Client: What is the target?

Consultant: A CGNR zinc finger domain-containing protein from Actinomadura, possibly just one domain of it. The site is a mostly helical surface with adjoining loops and strands.

Client: The target sequence is: MAAAVALVNATTSTGGDDSADALRRLLRDNQFFWQEFDPRDAGDFRRWGRTLRPFFEMPGIEAAMALLNSLMLEIPMHPHLAEHEPHGLHMHYAPPSSGLPHRFRATTLMNLAELVVEHGLTRTGVCAADGCDRVYADTSRAGRRRFCSDACANRTNVAAFRARHRS

The starting binder, a nanobody, is: QVQLQESGGGLVQAGGSLRLSCAGSGRTSSVRTMAWFRQAPGKEREFVSSIWLSSGLAVYRDSVKGRFTIARDNAANAVYLQMNSLKPEDTAVYYCAAGWSNKGSQYWGQGTQVTVSS

Computed backbone of the complex, before any changes:
């Protein structure tokens, strides 16, 4: 989930850094086979970020289902069990010999689908802070996150306090 | 802000076609998605189709897939809904919507009536 959000923000949000170096670091920070990253694949990651962003701007659950089901039909999927560090036993969704961009697409797509099954659209969105266009996903137990960062949350809370106390 | 105006509705025989238009004005540069919804008398508003303006990616309600096509014209700040093979159950007021809120669409048009006679 964090990897999908990071890619969308790097490639589609104001001030995002989608250089090949930034994409490599994004994969490393999300433990996603970053050593296999080829800078010539940067365009594939950028296109995928642009493809995923609409999910965070859904008009409703029917639109979200339509988007995700269409993507699952279009991209090759081959669910299978795999085991490797640091994650141990887990699911892979791309065909076994797929390149890194496709393994990333399949995994991030399925992570979004699982979130919708568990929580609908209550855990994702565009940051509520004024002037911010970053996206977020909230996997915490409480599920009340509306901001992309603590900085945006704090900025919004301070502004709201001051508006209530102006005279 | 953003103002949306639908046009192109009317009365049509079953099996016929209509093309709806939605023109946007105002601060449209911040709009990333546009969508069509419809509402028949006594029913809840339902999703019809949406399009992401940057990519042209489109999605459809299952019952209209293959019959309706959503298209964009970014230069004209407009979105179109081509409705073919119309059925009486497509009768509704059709609304254009645009938004990016985590609570749904922020902007709505006034609606255009589509009536499909049997």
């Amino acid at each position: 989930m964090a990897a999908a959000v990071a890619l969308v923000n790097a490639t589609t949000s104001t001030g995002g850094d989608d250089s090949a170096d930034a994409l490599r670091r994004l994969l490393r920070d999300n433990q996603f086979f970053w050593q296999e990253f080829d800078p010539r694949d940067a365009g594939d990651f950028r296109r995928w970020g642009r493809t995923l962003r609409p999910f965070f701007e859904m008009p409703g659950i029917e639109a979200a289902m339509a988007l995700l089901n269409s993507l699952m039909l279009e991209i090759p999927m081959h669910p299978h069990l795999a085991e490797h560090e640091p994650h141990g036993l887990h699911m892979h969704y791309a065909p076994p010999s797929s390149g890194l961009p496709h393994r990333f697409r399949a995994t991030t797509l399925m992570n979004l689908a699982e979130l919708v099954v568990e929580h609908g659209l209550t855990r994702t969105g565009v940051c509520a802070a004024d002037g911010c266009d970053r996206v977020y996903a909230d996997t915490s137990r409480a599920g009340r996150r509306r901001f992309c960062s603590d900085a945006c949350a704090n900025r919004t809370n301070v502004a709201a306090f001051r508006a209530r106390h102006r005279s | 802000q953003v103002q949306l105006q639908e046009s192109g509705g009317g009365l049509v025989q079953a099996g016929g076609s209509l093309r709806l238009s939605c023109a946007g004005s105002g601060r449209t540069s911040s709009v990333r998605t546009m969508a069509w919804f419809r509402q028949a008398p006594g029913k809840e508003r339902e999703f019809v189709s949406s399009i992401w303006l940057s990519s042209g990616l489109a999605v459809y309600r299952d019952s209209v897939k293959g019959r309706f096509t959503i298209a964009r014209d970014n230069a004209a700040n407009a979105v179109y809904l081509q409705m073919n093979s119309l059925k009486p159950e497509d009768t509704a007021v059709y609304y254009c919507a645009a938004g990016w809120s985590n609570k749904g669409s922020q902007y709505w048009g006034q609606g255009t009536q589509v009536t499909v006679s049997s």

Consultant: All structures and outcomes here are computed, not measured. Numbering runs sequentially along each chain, without an antibody scheme. Substitutions are in the binder, and the residues they touch are the target's. Each trial is compared with the reference, the best design so far.

Client: What about arginine 32 to glutamate with valine 59 to leucine?

Consultant: Arg32, in CDR1, forms salt bridges with Glu57 and Asp133, near Arg53. Val59, in CDR2, rests on Ala66 and Leu67. The modelled interface deteriorates sharply, leaving no reliable pose. Glutamate may repel the acidic partners, though leucine could share the blame.

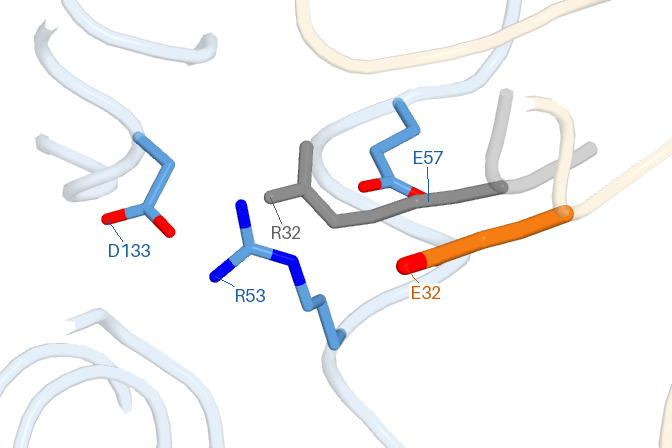
Arginine 32 to glutamate, with the old side chain gray, the new orange, and target Arg53, Glu57 and Asp133 blue. Only one of the repeated predictions is pictured each time, with dashes for its possible hydrogen bonds; the text follows the consensus of the predictions, so the two can differ.

Client: And serine 105 to tyrosine?

Consultant: Ser105, in CDR3, has no consistent contact. The substitution is predicted to destabilize the complex greatly. No dependable pose emerges, and the contacts don't explain why.

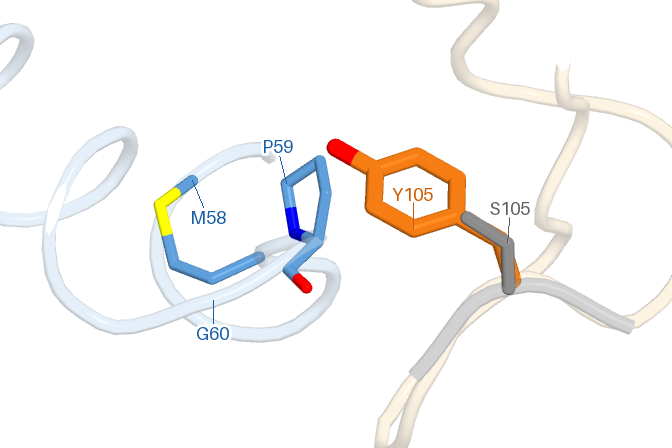
Serine 105 to tyrosine, overlaid on the earlier pose, with target Met58, Pro59 and Gly60.

Client: Glycine 99 to valine with asparagine 102 to lysine?

Consultant: In CDR3, Gly99 lacks a steady partner and Asn102 hydrogen-bonds to Tyr136. The modelled interface improves, so both carry forward. Val99 covers Pro59, while Lys102 lies against Ala128 and bonds to the backbone of Cys127, Ala129 and Cys132. The binder's Gln106 also bonds to Pro59's backbone. Either nonpolar burial or lysine's reach could be responsible.

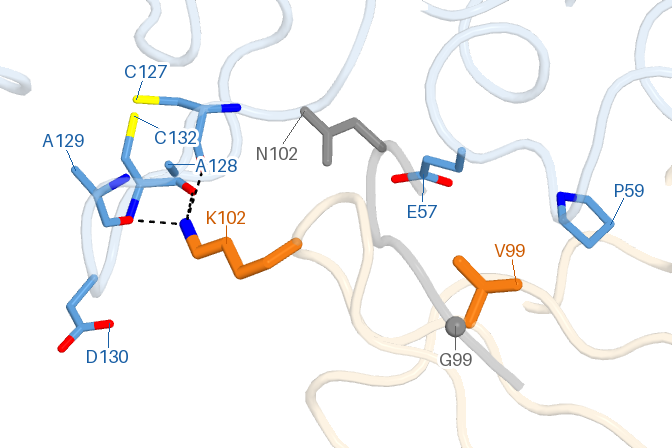
Glycine 99 to valine and asparagine 102 to lysine, with the old binder overlaid on the new pose, near target Pro59, Cys127, Ala129 and Cys132.

Client: Leucine 57 to phenylalanine with serine 101 to threonine?

Consultant: Leu57 sits on Pro54, and Ser101 grazes Val126. The pair is predicted to destabilize the complex. Phe57 meets Leu67 instead, and Thr101 touches Glu57 and Val126. Leaving Pro54 may cost more than these contacts return.

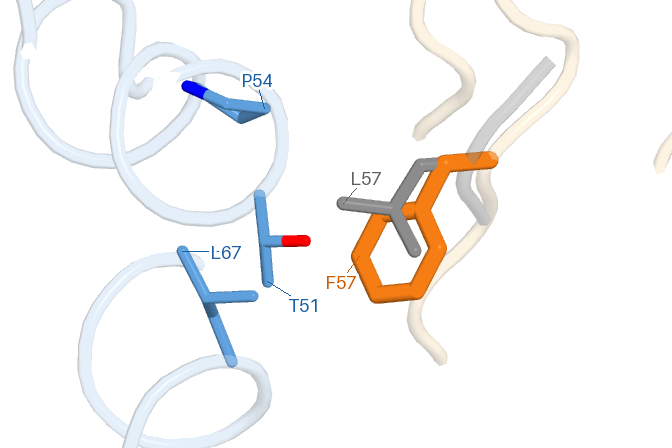
Leucine 57 to phenylalanine, with target Thr51, Pro54 and Leu67.

Client: Tryptophan 52 to histidine?

Consultant: Trp52, in CDR2, lies against Pro54 and Met58 and bonds to Pro54's backbone. The modelled interface improves greatly, making this the reference. His52 keeps the Pro54 packing and hydrogen-bonds to Glu57, while the binder's Ser50 reaches Pro59 and its Val59 reaches Ala63. A compact polar ring probably allows closer seating while satisfying the carboxylate.

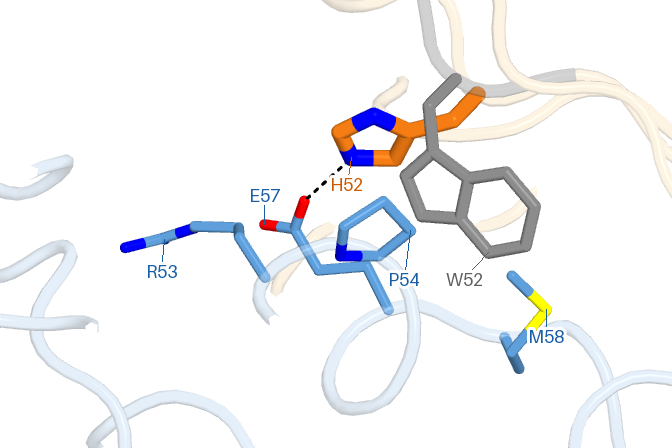
Tryptophan 52 to histidine, with target Pro54, Glu57 and Met58.

Client: Histidine 52 to methionine with valine 59 to serine?

Consultant: His52 holds Pro54 and Glu57; Val59 touches Ala63 and Leu67. A large destabilization is predicted. The pose shifts, with Met52 against Thr51, Pro54 and Leu67, and Ser59 bonding to Ala66's backbone and Ser70. Binder residues 32, 33 and 52 all lose contacts with Glu57, a plausible cause.

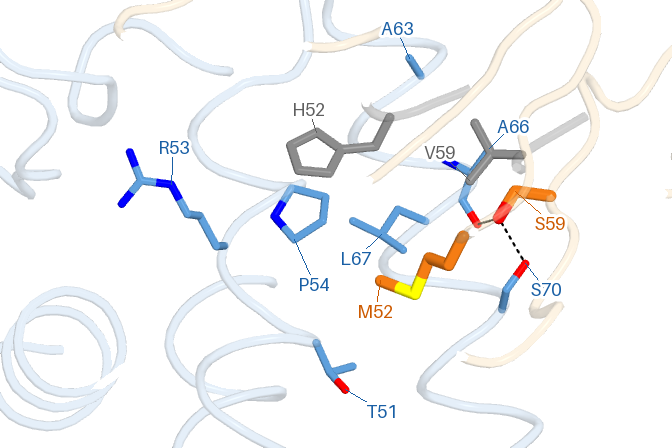
Histidine 52 to methionine and valine 59 to serine, with target Pro54, Ala66, Leu67 and Ser70.

Client: Serine 50 to asparagine with serine 55 to asparagine?

Consultant: Ser50 contacts Pro59, and Ser55 brushes Pro54. Here the modelled interface deteriorates. Asn50 keeps Pro59, Asn55 only skims Arg50 and Pro54, and the binder's Val59 loses Ala63. The amides seem to add bulk without finding hydrogen-bond partners.

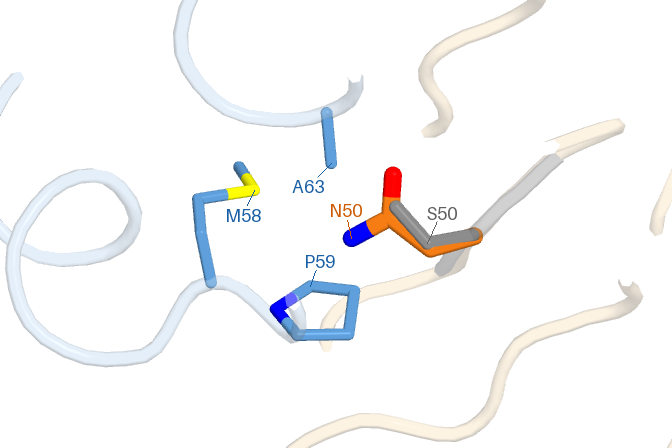
Serine 50 to asparagine, with target Met58, Pro59 and Ala63.

Client: Valine 99 to alanine with lysine 103 to arginine?

Consultant: Val99 covers Pro59, and Lys103 bonds to the backbone of Leu121 and Thr122. Together they are predicted to destabilize the complex severely. Arg103 finds no lasting partner. Ala99 still touches Pro59, but the binder's Ala35, Phe37 and Ser50 lose it, suggesting that the cluster around this proline loosens.

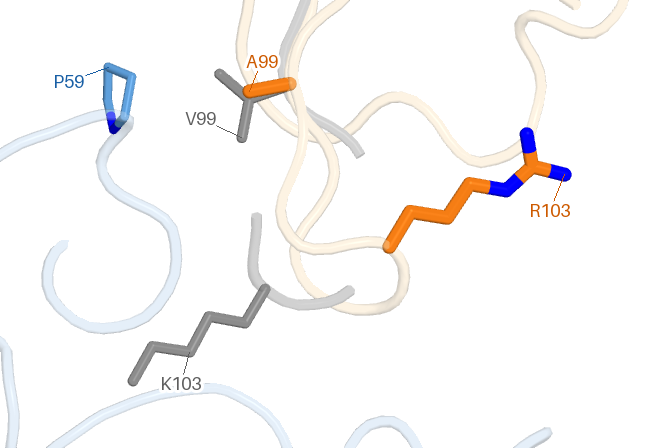
Valine 99 to alanine and lysine 103 to arginine, with the old binder overlaid on the new pose, near target Pro59.

Client: Arginine 32 to threonine, alanine 35 to leucine, serine 101 to asparagine and lysine 103 to arginine?

Consultant: The originals touch, respectively, Glu57, Pro59, Val126 and the Leu121–Thr122 backbone. The modelled interface deteriorates. Thr32 hydrogen-bonds to Glu57, Leu35 keeps Pro59, Asn101 makes only glancing contact, and Arg103 bonds to the backbone of Phe55, Phe56, Met58 and Thr124. Losing the salt bridge and the binder's Thr33 bond to Glu57 may outweigh those gains.

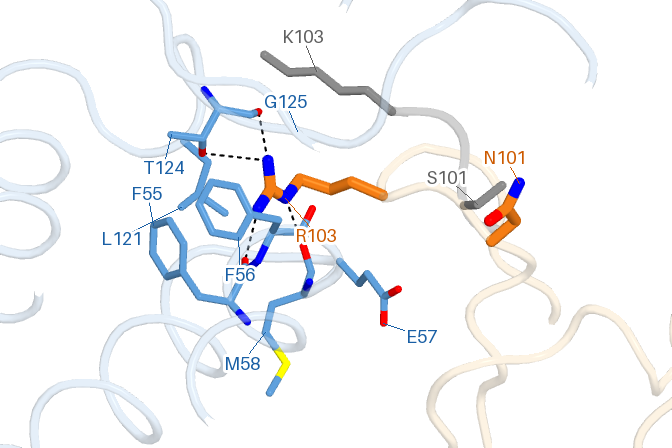
Serine 101 to asparagine and lysine 103 to arginine, with target Phe55, Phe56, Met58 and Thr124.

Client: Arginine 32 to tryptophan alone?

Consultant: Arg32 pairs with Glu57, despite the like charge of nearby Arg53. Replacing it is predicted to destabilize the complex strongly. Trp32 leans on Glu57 and Val126, but packing apparently cannot replace the salt bridge.

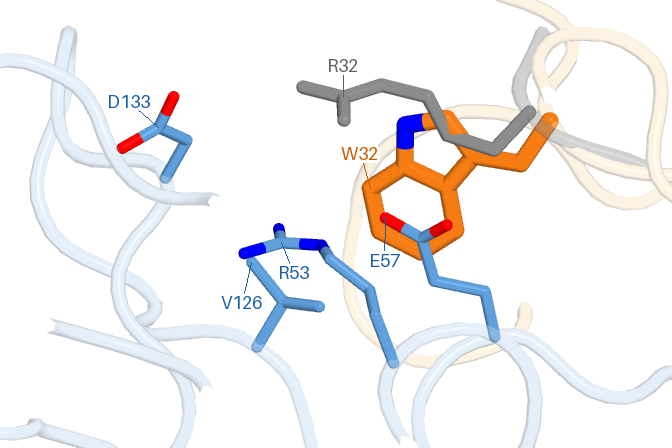
Arginine 32 to tryptophan, with target Arg53, Glu57 and Val126.

Client: Serine 50 to glycine with serine 101 to glycine?

Consultant: These serines contact Pro59 and Val126, respectively. Without them the modelled interface deteriorates. Neither glycine keeps a contact, and the binder's Ala35 loses Pro59. Its Lys102 gains Val126 but releases Cys127. Lost packing or added flexibility could explain it.

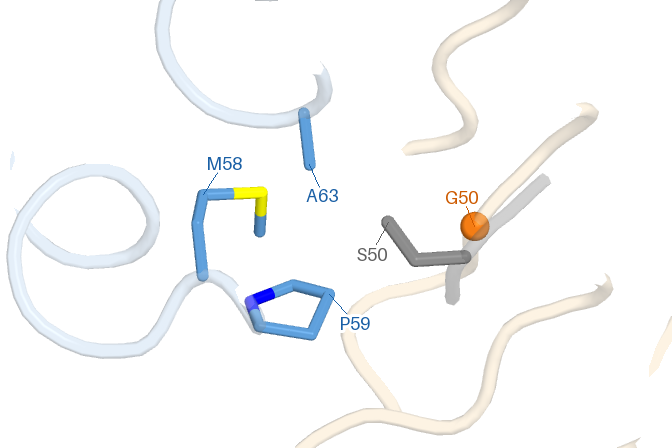
Serine 50 to glycine, with target Met58, Pro59 and Ala63.

Client: Arginine 32 to asparagine with serine 50 to tyrosine?

Consultant: Arg32 supplies the Glu57 salt bridge, and Ser50 adjoins Pro59. The modelled interface deteriorates badly. Asn32 offers Glu57 a neutral hydrogen bond, and Tyr50 meets Pro54 and Met58. The binder's Thr33 loses Glu57 and its Ala35 loses Pro59, so missing charge and crowding are both suspects.

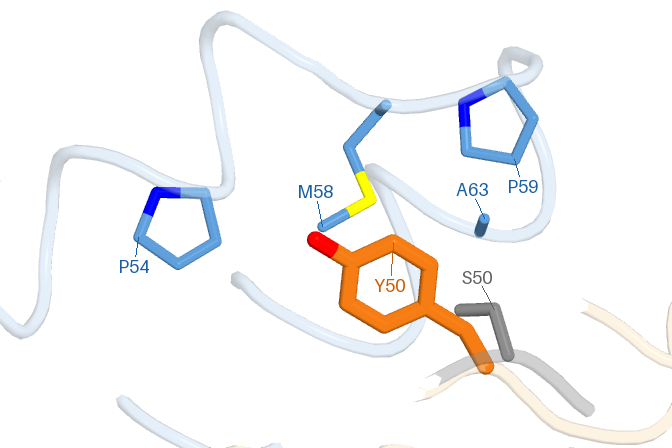
Serine 50 to tyrosine, with target Pro54, Met58 and Pro59.

Client: Serine 54 to arginine with serine 55 to phenylalanine?

Consultant: Ser54 has no regular partner, and Ser55 just brushes Pro54. This pair is predicted to stabilize the complex and joins the reference. Arg54 bonds to Thr12's backbone, despite nearby Arg53. Phe55 lies against Thr12, Arg50 and Arg53, whose long arginine side chains can suit an aromatic ring. Together they probably extend the interface.

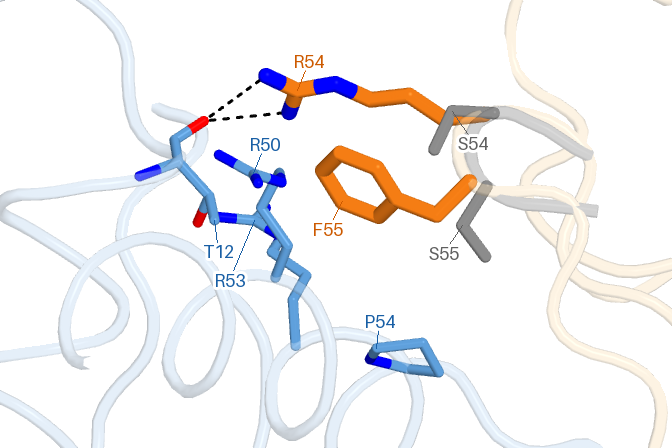
Serine 54 to arginine and serine 55 to phenylalanine, with target Thr12, Arg50 and Arg53.

Client: Valine 59 to aspartate?

Consultant: Val59 rests on Ala66 and Leu67. The modelled interface deteriorates drastically, with no credible pose. Burying a charge against this nonpolar patch is probably costly.

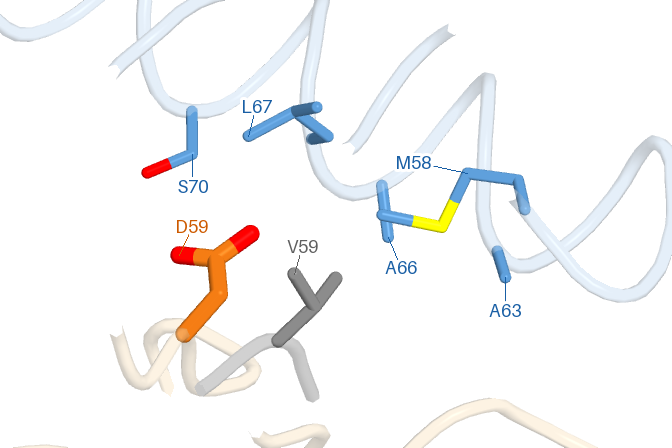
Valine 59 to aspartate, with target Ala63, Ala66 and Leu67.

Client: Arginine 32 to glutamate, serine 50 to threonine, phenylalanine 55 to leucine and valine 99 to isoleucine?

Consultant: Arg32 pairs with Glu57; Ser50 touches Pro59; Phe55 covers Thr12, Arg50 and Arg53; Val99 meets Met58 and Pro59. The set is predicted to destabilize the complex greatly. Thr50 and Ile99 keep Pro59, but Ile99 loses Met58 and Leu55 loses Thr12. Glu32 faces Glu57, a likely repulsion, though nothing isolates it.

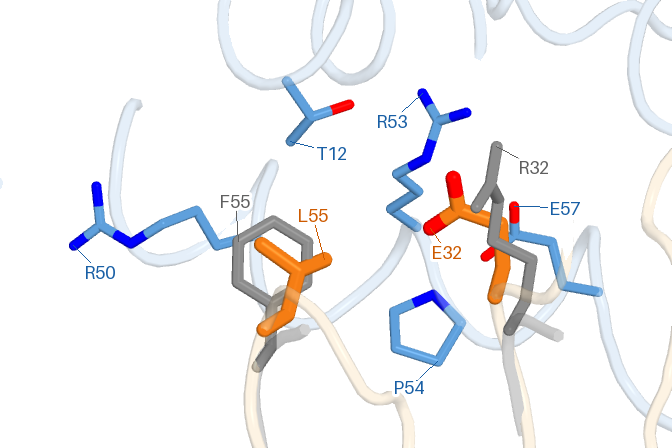
Arginine 32 to glutamate and phenylalanine 55 to leucine, with target Thr12, Arg50, Arg53 and Glu57.

Client: Lysine 103 to arginine by itself?

Consultant: In this reference, Lys103 has no persistent contact. The modelled interface is essentially unchanged, so lysine stays. Arg103 finds no partner either, which hints that the accompanying substitutions drove its earlier losses.

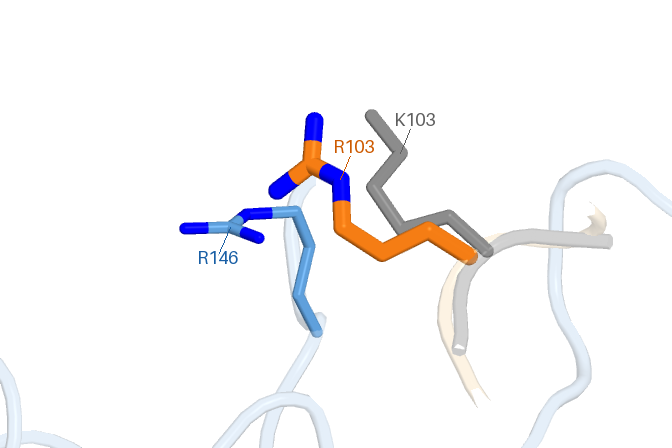
Lysine 103 to arginine, with target Arg146.

Client: Serine 50 to phenylalanine with lysine 102 to isoleucine?

Consultant: Ser50 touches Pro59, and Lys102 bonds to the backbone of Cys127, Ala129 and Cys132. The modelled interface deteriorates steeply. Phe50 meets Met58, Ala63 and Leu67, while the binder's Leu57 loses Leu67 and its Val99 loses Met58. The ring may displace neighbours, and Ile102, now unpartnered, cannot make lysine's bonds.

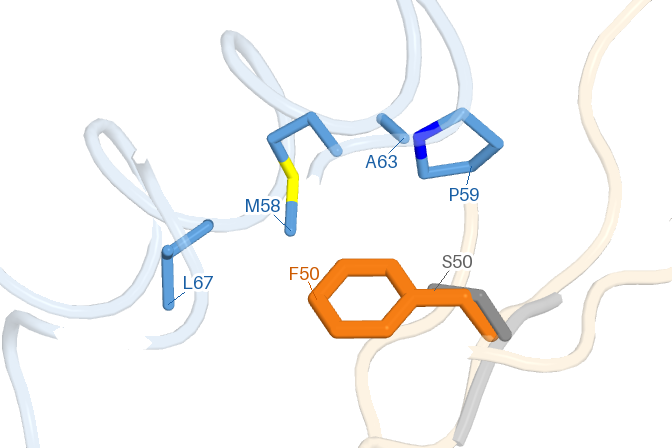
Serine 50 to phenylalanine, with target Met58, Pro59, Ala63 and Leu67.

Client: Leucine 57 to isoleucine, serine 101 to lysine, serine 105 to isoleucine and glutamine 106 to isoleucine?

Consultant: Leu57 contacts Pro54 and Leu67, Ser101 grazes Val126, Ser105 is unpartnered, and Gln106 touches Pro59 and bonds to its backbone. These are predicted to stabilize the complex, and all are kept. Ile57 meets Thr51 and Pro54, Ile106 covers Pro59, Lys101 still grazes Val126, and Ile105 stays free. The binder's Val59 gains Met58, while its Lys102 releases both cysteines. Better nonpolar fit may explain the gain, but no single substitution can be credited.

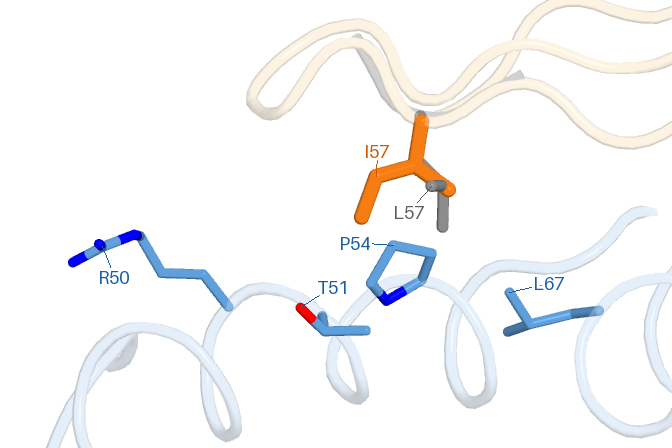
Leucine 57 to isoleucine, with target Thr51, Pro54 and Leu67.

Client: Which design is best overall?

Consultant: That last one, whose modelled interface is confident and greatly improved over the start: QVQLQESGGGLVQAGGSLRLSCAGSGRTSSVRTMAWFRQAPGKEREFVSSIHLRFGIAVYRDSVKGRFTIARDNAANAVYLQMNSLKPEDTAVYYCAAVWKKKGIIYWGQGTQVTVSS

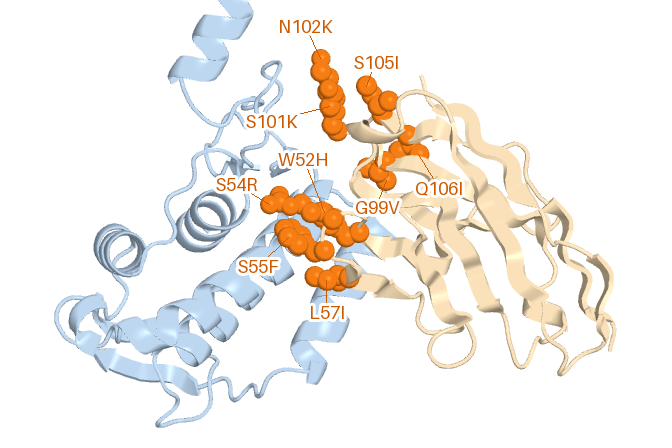
The final complex, with the target pale blue, the binder pale orange and side chains differing from the start as orange spheres.

Client: So what does this target want?

Consultant: The predictions favor polar partners for the target's Glu57: arginine at binder position 32, histidine at 52 and Thr33 bonding to its backbone. They favor nonpolar cover for Pro59 from the binder's Ala35, Phe37, Val99 and Ile106, and modest aliphatic side chains at 57 and 59 for the patch spanning Pro54, Met58, Ala66 and Leu67. The binder's Arg54 and Phe55 extend the interface toward Thr12, while its framework Phe47 and Arg61 engage Glu62.

They disfavor losing the positive charge at 32, aspartate at 59 and tyrosine at 105. Serine looks safest at 50, although every replacement there comes with other substitutions.